The binder covers a largely helical surface of an acyl carrier protein from Massilia. Leucine, isoleucine and alanine side chains form a hydrophobic patch there, bordered by serines and acidic residues. The binder, a miniprotein of 77 residues, meets it mainly with its first two helices. All structures and binding effects described here are model predictions, and experiments might show something different.

Target sequence: MSIDTFIGHFAEALETGAGALTPQTVFKDLDNWDSLAALSVIAMIDEHYGASIGGADLEKARSLQDLHELVAQRRA

Starting binder sequence: SRYDRLVRYLRRIGRNAEANEEAYARFRRRLRRFAARVSSLLSDAEKEELRDAVREHFRRHGDVSPDVLDEILRAIA

Here is the predicted structure of the unmutated complex.
Amino acid sequence: MSIDTFIGHFAEALETGAGALTPQTVFKDLDNWDSLAALSVIAMIDEHYGASIGGADLEKARSLQDLHELVAQRRA
Amino acid sequence: SRYDRLVRYLRRIGRNAEANEEAYARFRRRLRRFAARVSSLLSDAEKEELRDAVREHFRRHGDVSPDVLDEILRAIA
Repeated sequence: MSIDTFIGHFAEALETGAGALTPQTVFKDLDNWDSLAALSVIAMIDEHYGASIGGADLEKARSLQDLHELVAQRRA
Repeated sequence: SRYDRLVRYLRRIGRNAEANEEAYARFRRRLRRFAARVSSLLSDAEKEELRDAVREHFRRHGDVSPDVLDEILRAIA
């Protein structure tokens, strides 16, 4: 599962341009990050990766790379 | 609308939910998990807005049964 593909899905979930995001992006610092964004990301992860992620998981992860690695672990 | 992603997600998990027992069980599990997240993350006002968006979108498309729609709306009440 490619990090580039994950960033694309993440960008779609936030309705933001993928080109501004990198694996090192701290997603909780994004201007459009709020409770609705968190819920949209949780729904995206369920839909595309079949993984169950909650608010606590999003709180612990800092970068998109961190989140991608967590999703990979939860799929296994 | 700001709820478009969530409404499309709910429609996709509700589509074909009644095709067989396994599909319905999968739909119920996903809905239950989603509803728990809604309860912890959205205000009452945001929940009502989401319900309104769901009603409008599902009526327009008609590919989710009324029973499944009602189940979704109750879950995010």

Each variant is made from, and compared with, the best design so far, called the parent sequence. Mutations are always in the binder.

## Val38Ala

Val38, in the binder's second helix, packs against the target's Leu39. Val38Ala merits attention because it is predicted to improve binding, and it enters the parent sequence. The alanine only grazes Leu39, so added contact does not explain the gain. Alanine suits a helix better than β-branched valine does, and its small size may let neighbouring side chains settle more closely on the target.

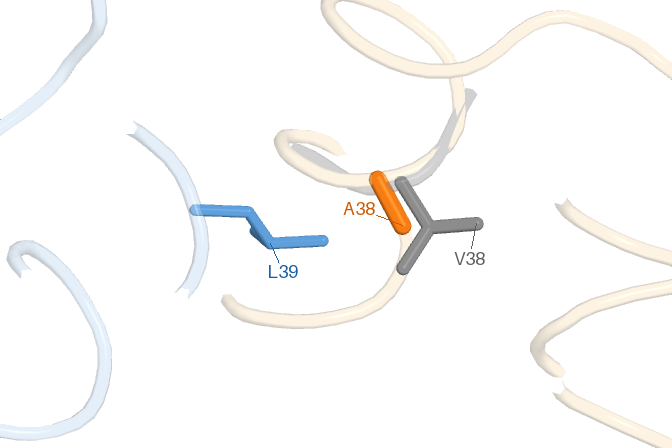
Val38Ala beside the target's Leu39, with the old side chain in gray, the new one in orange and the target's residues in blue. The close-ups each come from a single predicted structure, whose polar contacts are dashed; the discussion ignores those that don't recur across predictions.

## Leu41Met

Leu41, late in the binder's second helix, packs on the target's Ala38 and Leu39 and makes a backbone hydrogen bond to its Ser35. In essence, Leu41Met pushes predicted binding downward, and the parent sequence stands. Methionine keeps these contacts and also reaches the target's Ile42, so the contacts alone do not account for the loss. Its flexible chain may cost more to hold in place, or fit less snugly than leucine.

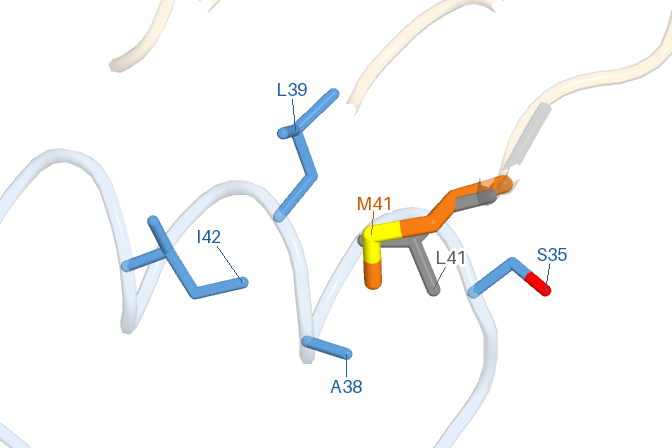
Leu41Met with the target's Ser35, Ala38, Leu39 and Ile42.

## Leu10Ala, Arg11His and Arg33Asn

Leu10 and Arg11, in the binder's first helix, have no lasting contact with the target. Arg33, in the second, forms a salt bridge with the target's Asp46 and rests on its Ser52. For the three mutations together, the predicted outcome is a large loss of affinity, and none is kept. Ala10 and His11 stay out of contact, while the short, neutral Asn33 hardly reaches either former partner. The missing salt bridge is a plausible cause, although shrinking Leu10 could also weaken the binder's fold.

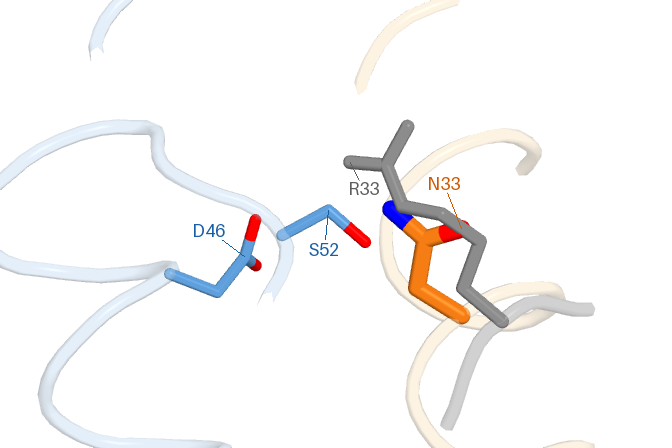
Arg33Asn with the target's Asp46 and Ser52.

## Leu42Trp

Leu42, in the loop after the binder's second helix, lies against the target's Ser35, Leu36 and Leu39. Leu42Trp is of interest because it is expected to impair binding, and it is set aside. Tryptophan covers the same residues and adds a hydrogen bond to the backbone of Ser35. However, the binder's Leu41 loses its own bond to Ser35, and its Arg12 stops packing on the target's Glu47. The double ring may be bulky enough to shift the binder slightly.

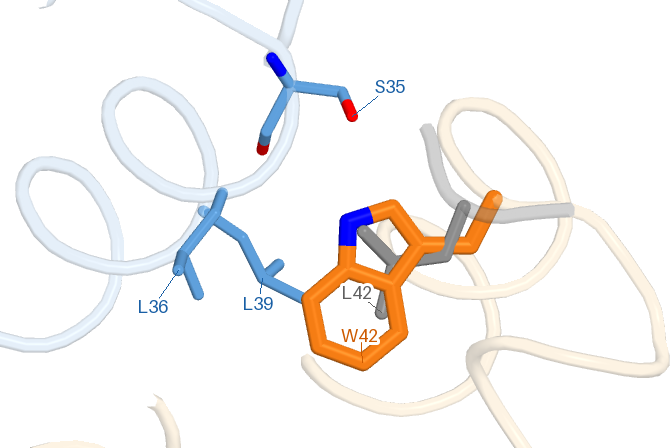
Leu42Trp with the target's Ser35, Leu36 and Leu39.

## Arg37Val

From the binder's second helix, Arg37 packs on the target's Ile42 and Gly54 and hydrogen-bonds to its Ser52 and the backbone of its Ile53. Put simply, Arg37Val lowers computed binding, so arginine stays. Valine packs on the target's Leu39 and Ile42 but cannot make either hydrogen bond. The binder's Leu6 and Arg12 also lose packing on the target's Leu36 and Glu47, respectively. Arginine probably suits this site because its aliphatic stem covers hydrophobic surface while its tip bonds to the target's loop.

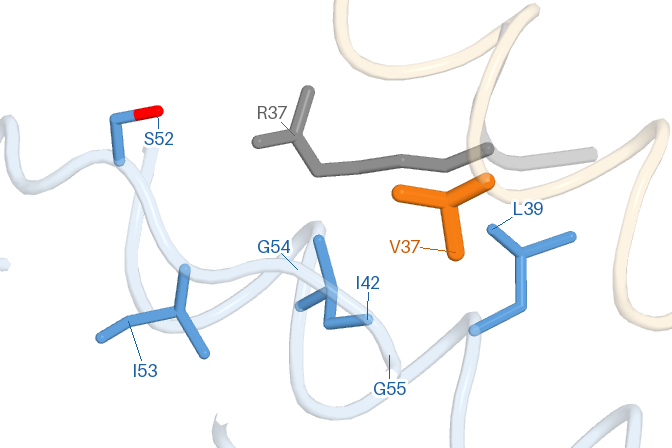
Arg37Val with the target's Leu39, Ile42 and Ser52 to Gly55.

## Arg2Lys, Leu6Phe and Arg12Glu

Near the binder's N-terminus, Arg2 forms a salt bridge with the target's Asp34 and packs on its Leu36. In the first helix, Leu6 contacts the target's Leu36, Leu39 and Ser40, while Arg12 packs and pairs with its Glu47. The predicted result of this combination is a steep drop in affinity, and the parent sequence is retained.

Phe6 keeps the leucine's partners, but Lys2 keeps only Leu36, and Glu12 scarcely meets Glu47. The binder's Arg5 trades packing on the target's Ala13 for packing and a hydrogen bond at Ser40, and its Phe34 gains the target's Ala43. The lost salt bridges, with an acid now placed near an acid, probably outweigh these gains, though no mutation is isolated.

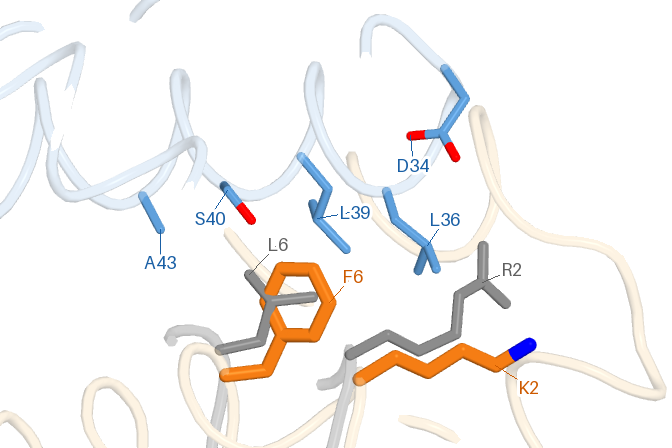
Leu6Phe and Arg2Lys with the target's Asp34, Leu36, Leu39, Ser40 and Ala43.

## Leu6Pro, Arg33Lys and Leu41Ile

The binder's Leu6 and Leu41 both pack on the hydrophobic patch around the target's Leu39, and its Arg33 engages the target's Asp46 and Ser52. This variant is notable because it is predicted to impair binding severely, and it is discarded. Pro6 almost leaves the surface, Lys33 keeps only the salt bridge, and Ile41 packs only on the target's Ser35. The binder's Tyr9 and Arg37 also lose some contacts, although its Arg5 gains the target's Ser40. Proline may distort the first helix, but reduced hydrophobic cover at either leucine position could also contribute.

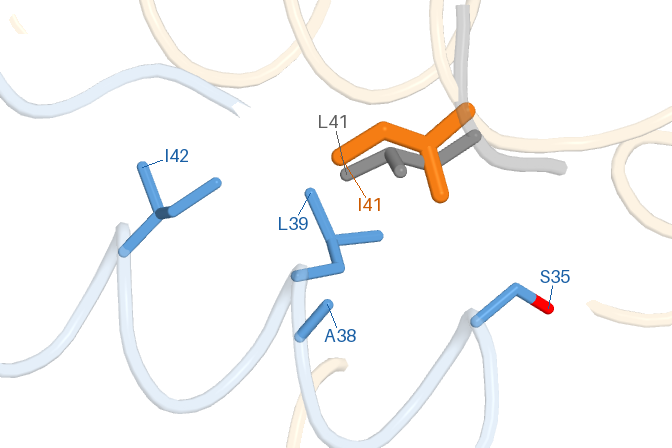
Leu41Ile with the target's Ser35, Ala38, Leu39 and Ile42.

## Arg12Gln, Arg33Phe and Leu41Asn

The binder's Arg12 and Arg33 pair with the target's Glu47 and Asp46, respectively, and Leu41 contacts its Ser35, Ala38 and Leu39. Overall, these mutations drive predicted binding sharply downward and are not carried forward. Gln12 only brushes Glu47, Phe33 packs on the target's Ile42 and Ser52 without a salt bridge, and Asn41 rests on Ser35 alone. The binder's Arg37 also loses its hydrogen bonds to the target's loop. Charge pairing and hydrophobic packing weaken together, so their shares cannot be separated.

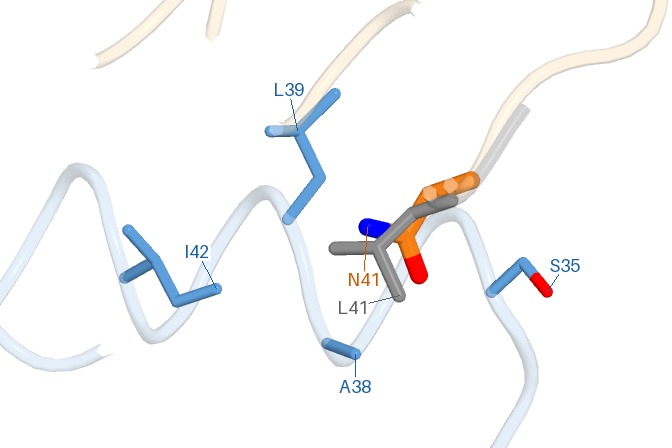
Leu41Asn with the target's Ser35, Ala38, Leu39 and Ile42.

## Tyr9Phe

Tyr9, in the binder's first helix, packs on the target's Ala43, Asp46 and Glu47 and hydrogen-bonds to Asp46. For Tyr9Phe, the prediction is a large loss of affinity, and tyrosine is kept. Phenylalanine still packs on Ala43 and Glu47 but loses Asp46, and the binder's Arg12 no longer packs on Glu47. Because the side chains differ only by a hydroxyl group, its bond to the carboxylate is very likely an important anchor.

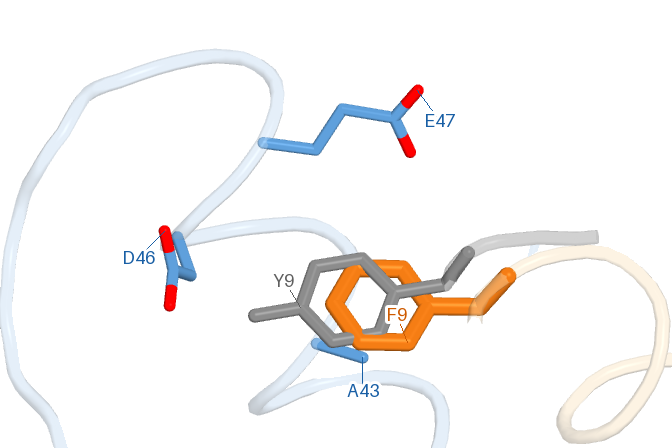
Tyr9Phe with the target's Ala43, Asp46 and Glu47.

## Leu41Ala

The binder's Leu41 rests on the target's Ala38 and Leu39, with its backbone bonded to Ser35. Leu41Ala is worth examining because it is expected to weaken binding greatly, leaving the parent sequence in place. Alanine makes only glancing contact with Ser35 and Leu39, and the binder's Leu6 loses the target's Leu36. A methyl group is probably too small to cover this surface. Taken with the methionine variant, this suggests that both leucine's size and its shape matter.

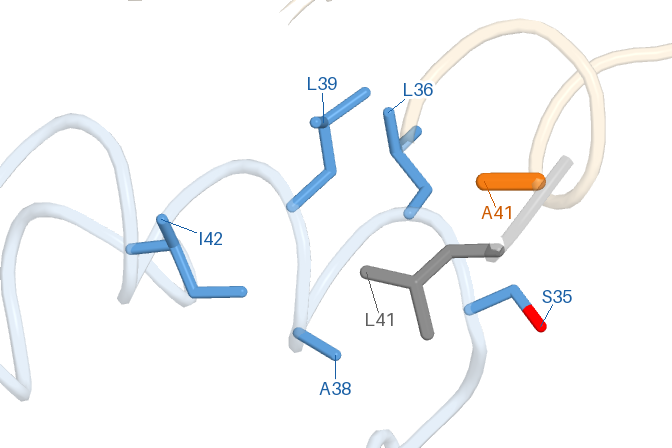
Leu41Ala with the target's Ser35, Leu36, Ala38, Leu39 and Ile42.

## Leu42Pro

The binder's Leu42 packs from its loop onto the target's Ser35, Leu36 and Leu39. In short, Leu42Pro sends predicted binding far downward and is dropped. The variant cannot be placed reliably on the target, so its contacts are unknown. Proline has less hydrophobic reach and constrains the backbone, and either property could disturb the fit.

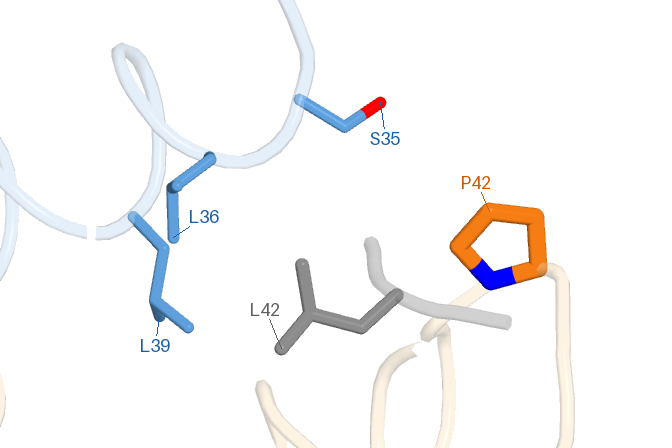
Leu42Pro, overlaid on the parent's pose, with the target's Ser35, Leu36 and Leu39.

## Arg30Asn

Arg30, in the binder's second helix, forms a salt bridge with the target's Asp46. The computed outcome of Arg30Asn is a major loss of affinity, so the parent sequence is unchanged. Asparagine holds no stable contact with the target, and the binder's Tyr9 stops packing on the target's Glu47. Reaching Asp46 from here appears to require a long, positively charged side chain.

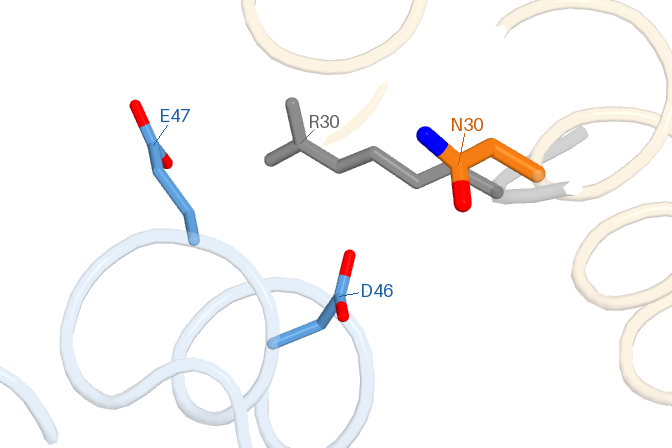
Arg30Asn with the target's Asp46 and Glu47.

## Leu42Phe

In the parent sequence, Leu42 contacts the target's Ser35, Leu36 and Leu39. Leu42Phe deserves a look because it is predicted to strengthen binding, and it joins Val38Ala in the parent sequence. Phenylalanine packs on the same residues. The target's Ser35 gains a hydrogen bond from the binder's Glu46, in the third helix, and loses the one to the Leu41 backbone. A single ring may fill this site more completely than leucine while avoiding the bulk of tryptophan.

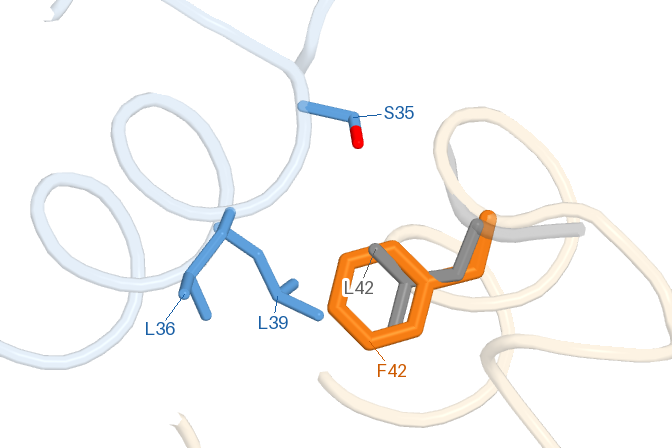
Leu42Phe with the target's Ser35, Leu36 and Leu39.

## Gly62Pro

Gly62 sits in a binder loop away from the interface. Essentially, Gly62Pro leaves predicted binding where it was, and it is not adopted. Proline makes no lasting target contact either, and the loop seems to tolerate the stiffer backbone.

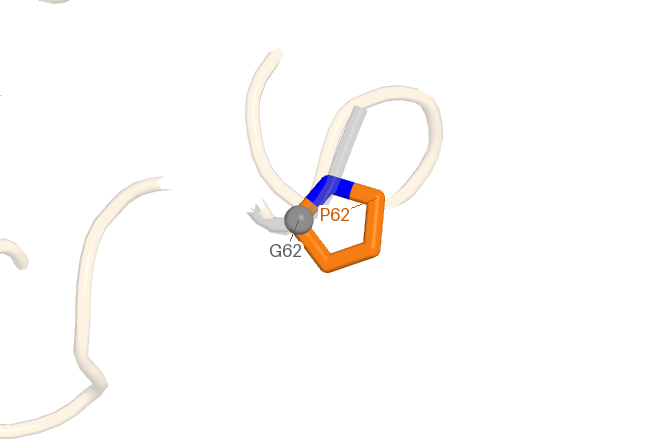
Gly62Pro, with no target residue near enough to be drawn.

## Val7Ala, Ser40Glu and Glu48Arg

The binder's Val7, Ser40 and Glu48 lie in its first, second and third helices, respectively, and none has a persistent target contact. For this set, the predicted outcome is a gain of affinity, and all three enter the parent sequence. Ala7 and Arg48 remain out of contact, and Glu40 just skims the target's Gly55 and Ala56. The contacts therefore explain little. Greater helix stability or a changed charge distribution may help, but no single mutation can be credited.

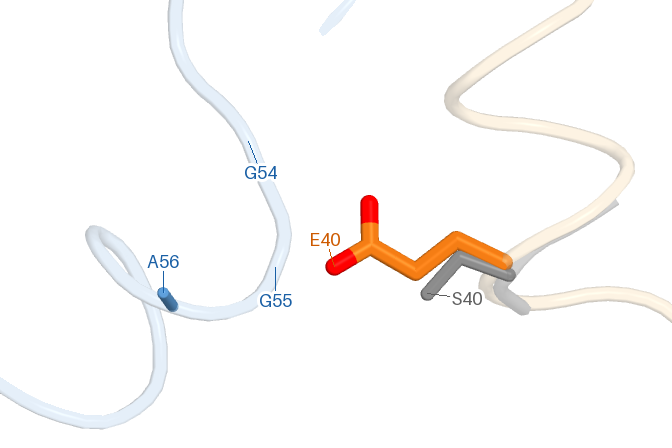
Ser40Glu with the target's Gly54, Gly55 and Ala56.

## Arg5Asn

Arg5, in the binder's first helix, packs on the target's Glu12 and Ala13, and binds Glu12 through a salt bridge and a hydrogen bond to its backbone. Arg5Asn is instructive because it is predicted to leave binding about the same, and the parent sequence stands. Asparagine keeps the backbone bond, and it packs on and hydrogen-bonds to the target's Glu15. These new contacts may compensate for the lost salt bridge and packing.

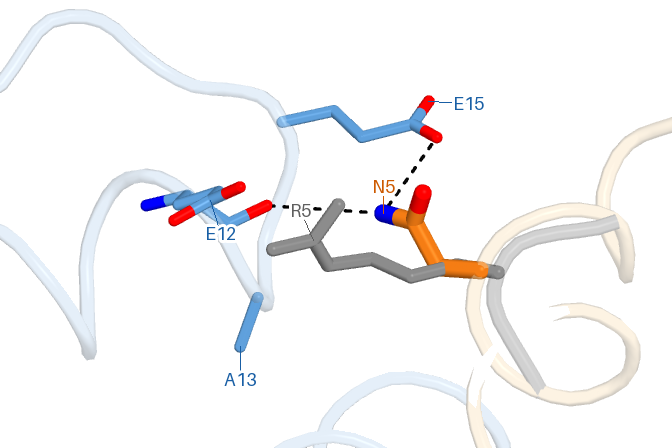
Arg5Asn with the target's Glu12, Ala13 and Glu15.

## The final design and what the target favors

The best design carries Val7Ala, Val38Ala, Ser40Glu, Leu42Phe and Glu48Arg. It is predicted to bind far better than the starting design, and its interface is modelled with confidence.

Final binder sequence: SRYDRLARYLRRIGRNAEANEEAYARFRRRLRRFAARASELFSDAEKRELRDAVREHFRRHGDVSPDVLDEILRAIA

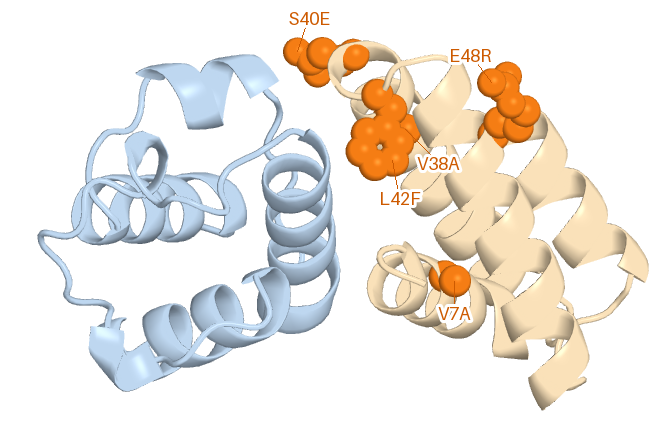
The final complex, with the target in pale blue, the binder in pale orange and the side chains that differ from the start as orange spheres.

The predictions favor well-fitted hydrophobic cover over the target's Leu36 and Leu39, supplied by the binder's Tyr3, Leu6, Phe34, Leu41 and Phe42. Among the residues tried, leucine is preferred at binder position 41, phenylalanine at 42 and the small alanine at 38.

Around this patch, they favor hydrogen-bond donors and positive charge. The clearest cases are the binder's Tyr9 and Arg30, both directed at the target's Asp46, and its Arg37, which bonds to the target's Ser52 and Ile53. Arginines at binder positions 2, 12 and 33 also seem worth keeping, although they are changed only in combinations, and Arg33 only packs on Ser52 in the final model. Binder position 5 accepts either arginine or asparagine.

The predictions argue against removing the hydroxyl of the binder's Tyr9, swapping Arg30 or Arg37 for short, neutral residues, shrinking Leu41, and placing proline or tryptophan at position 42. Additional contacts alone are a poor guide, since the fit of each side chain appears to matter more than the number of residues it touches.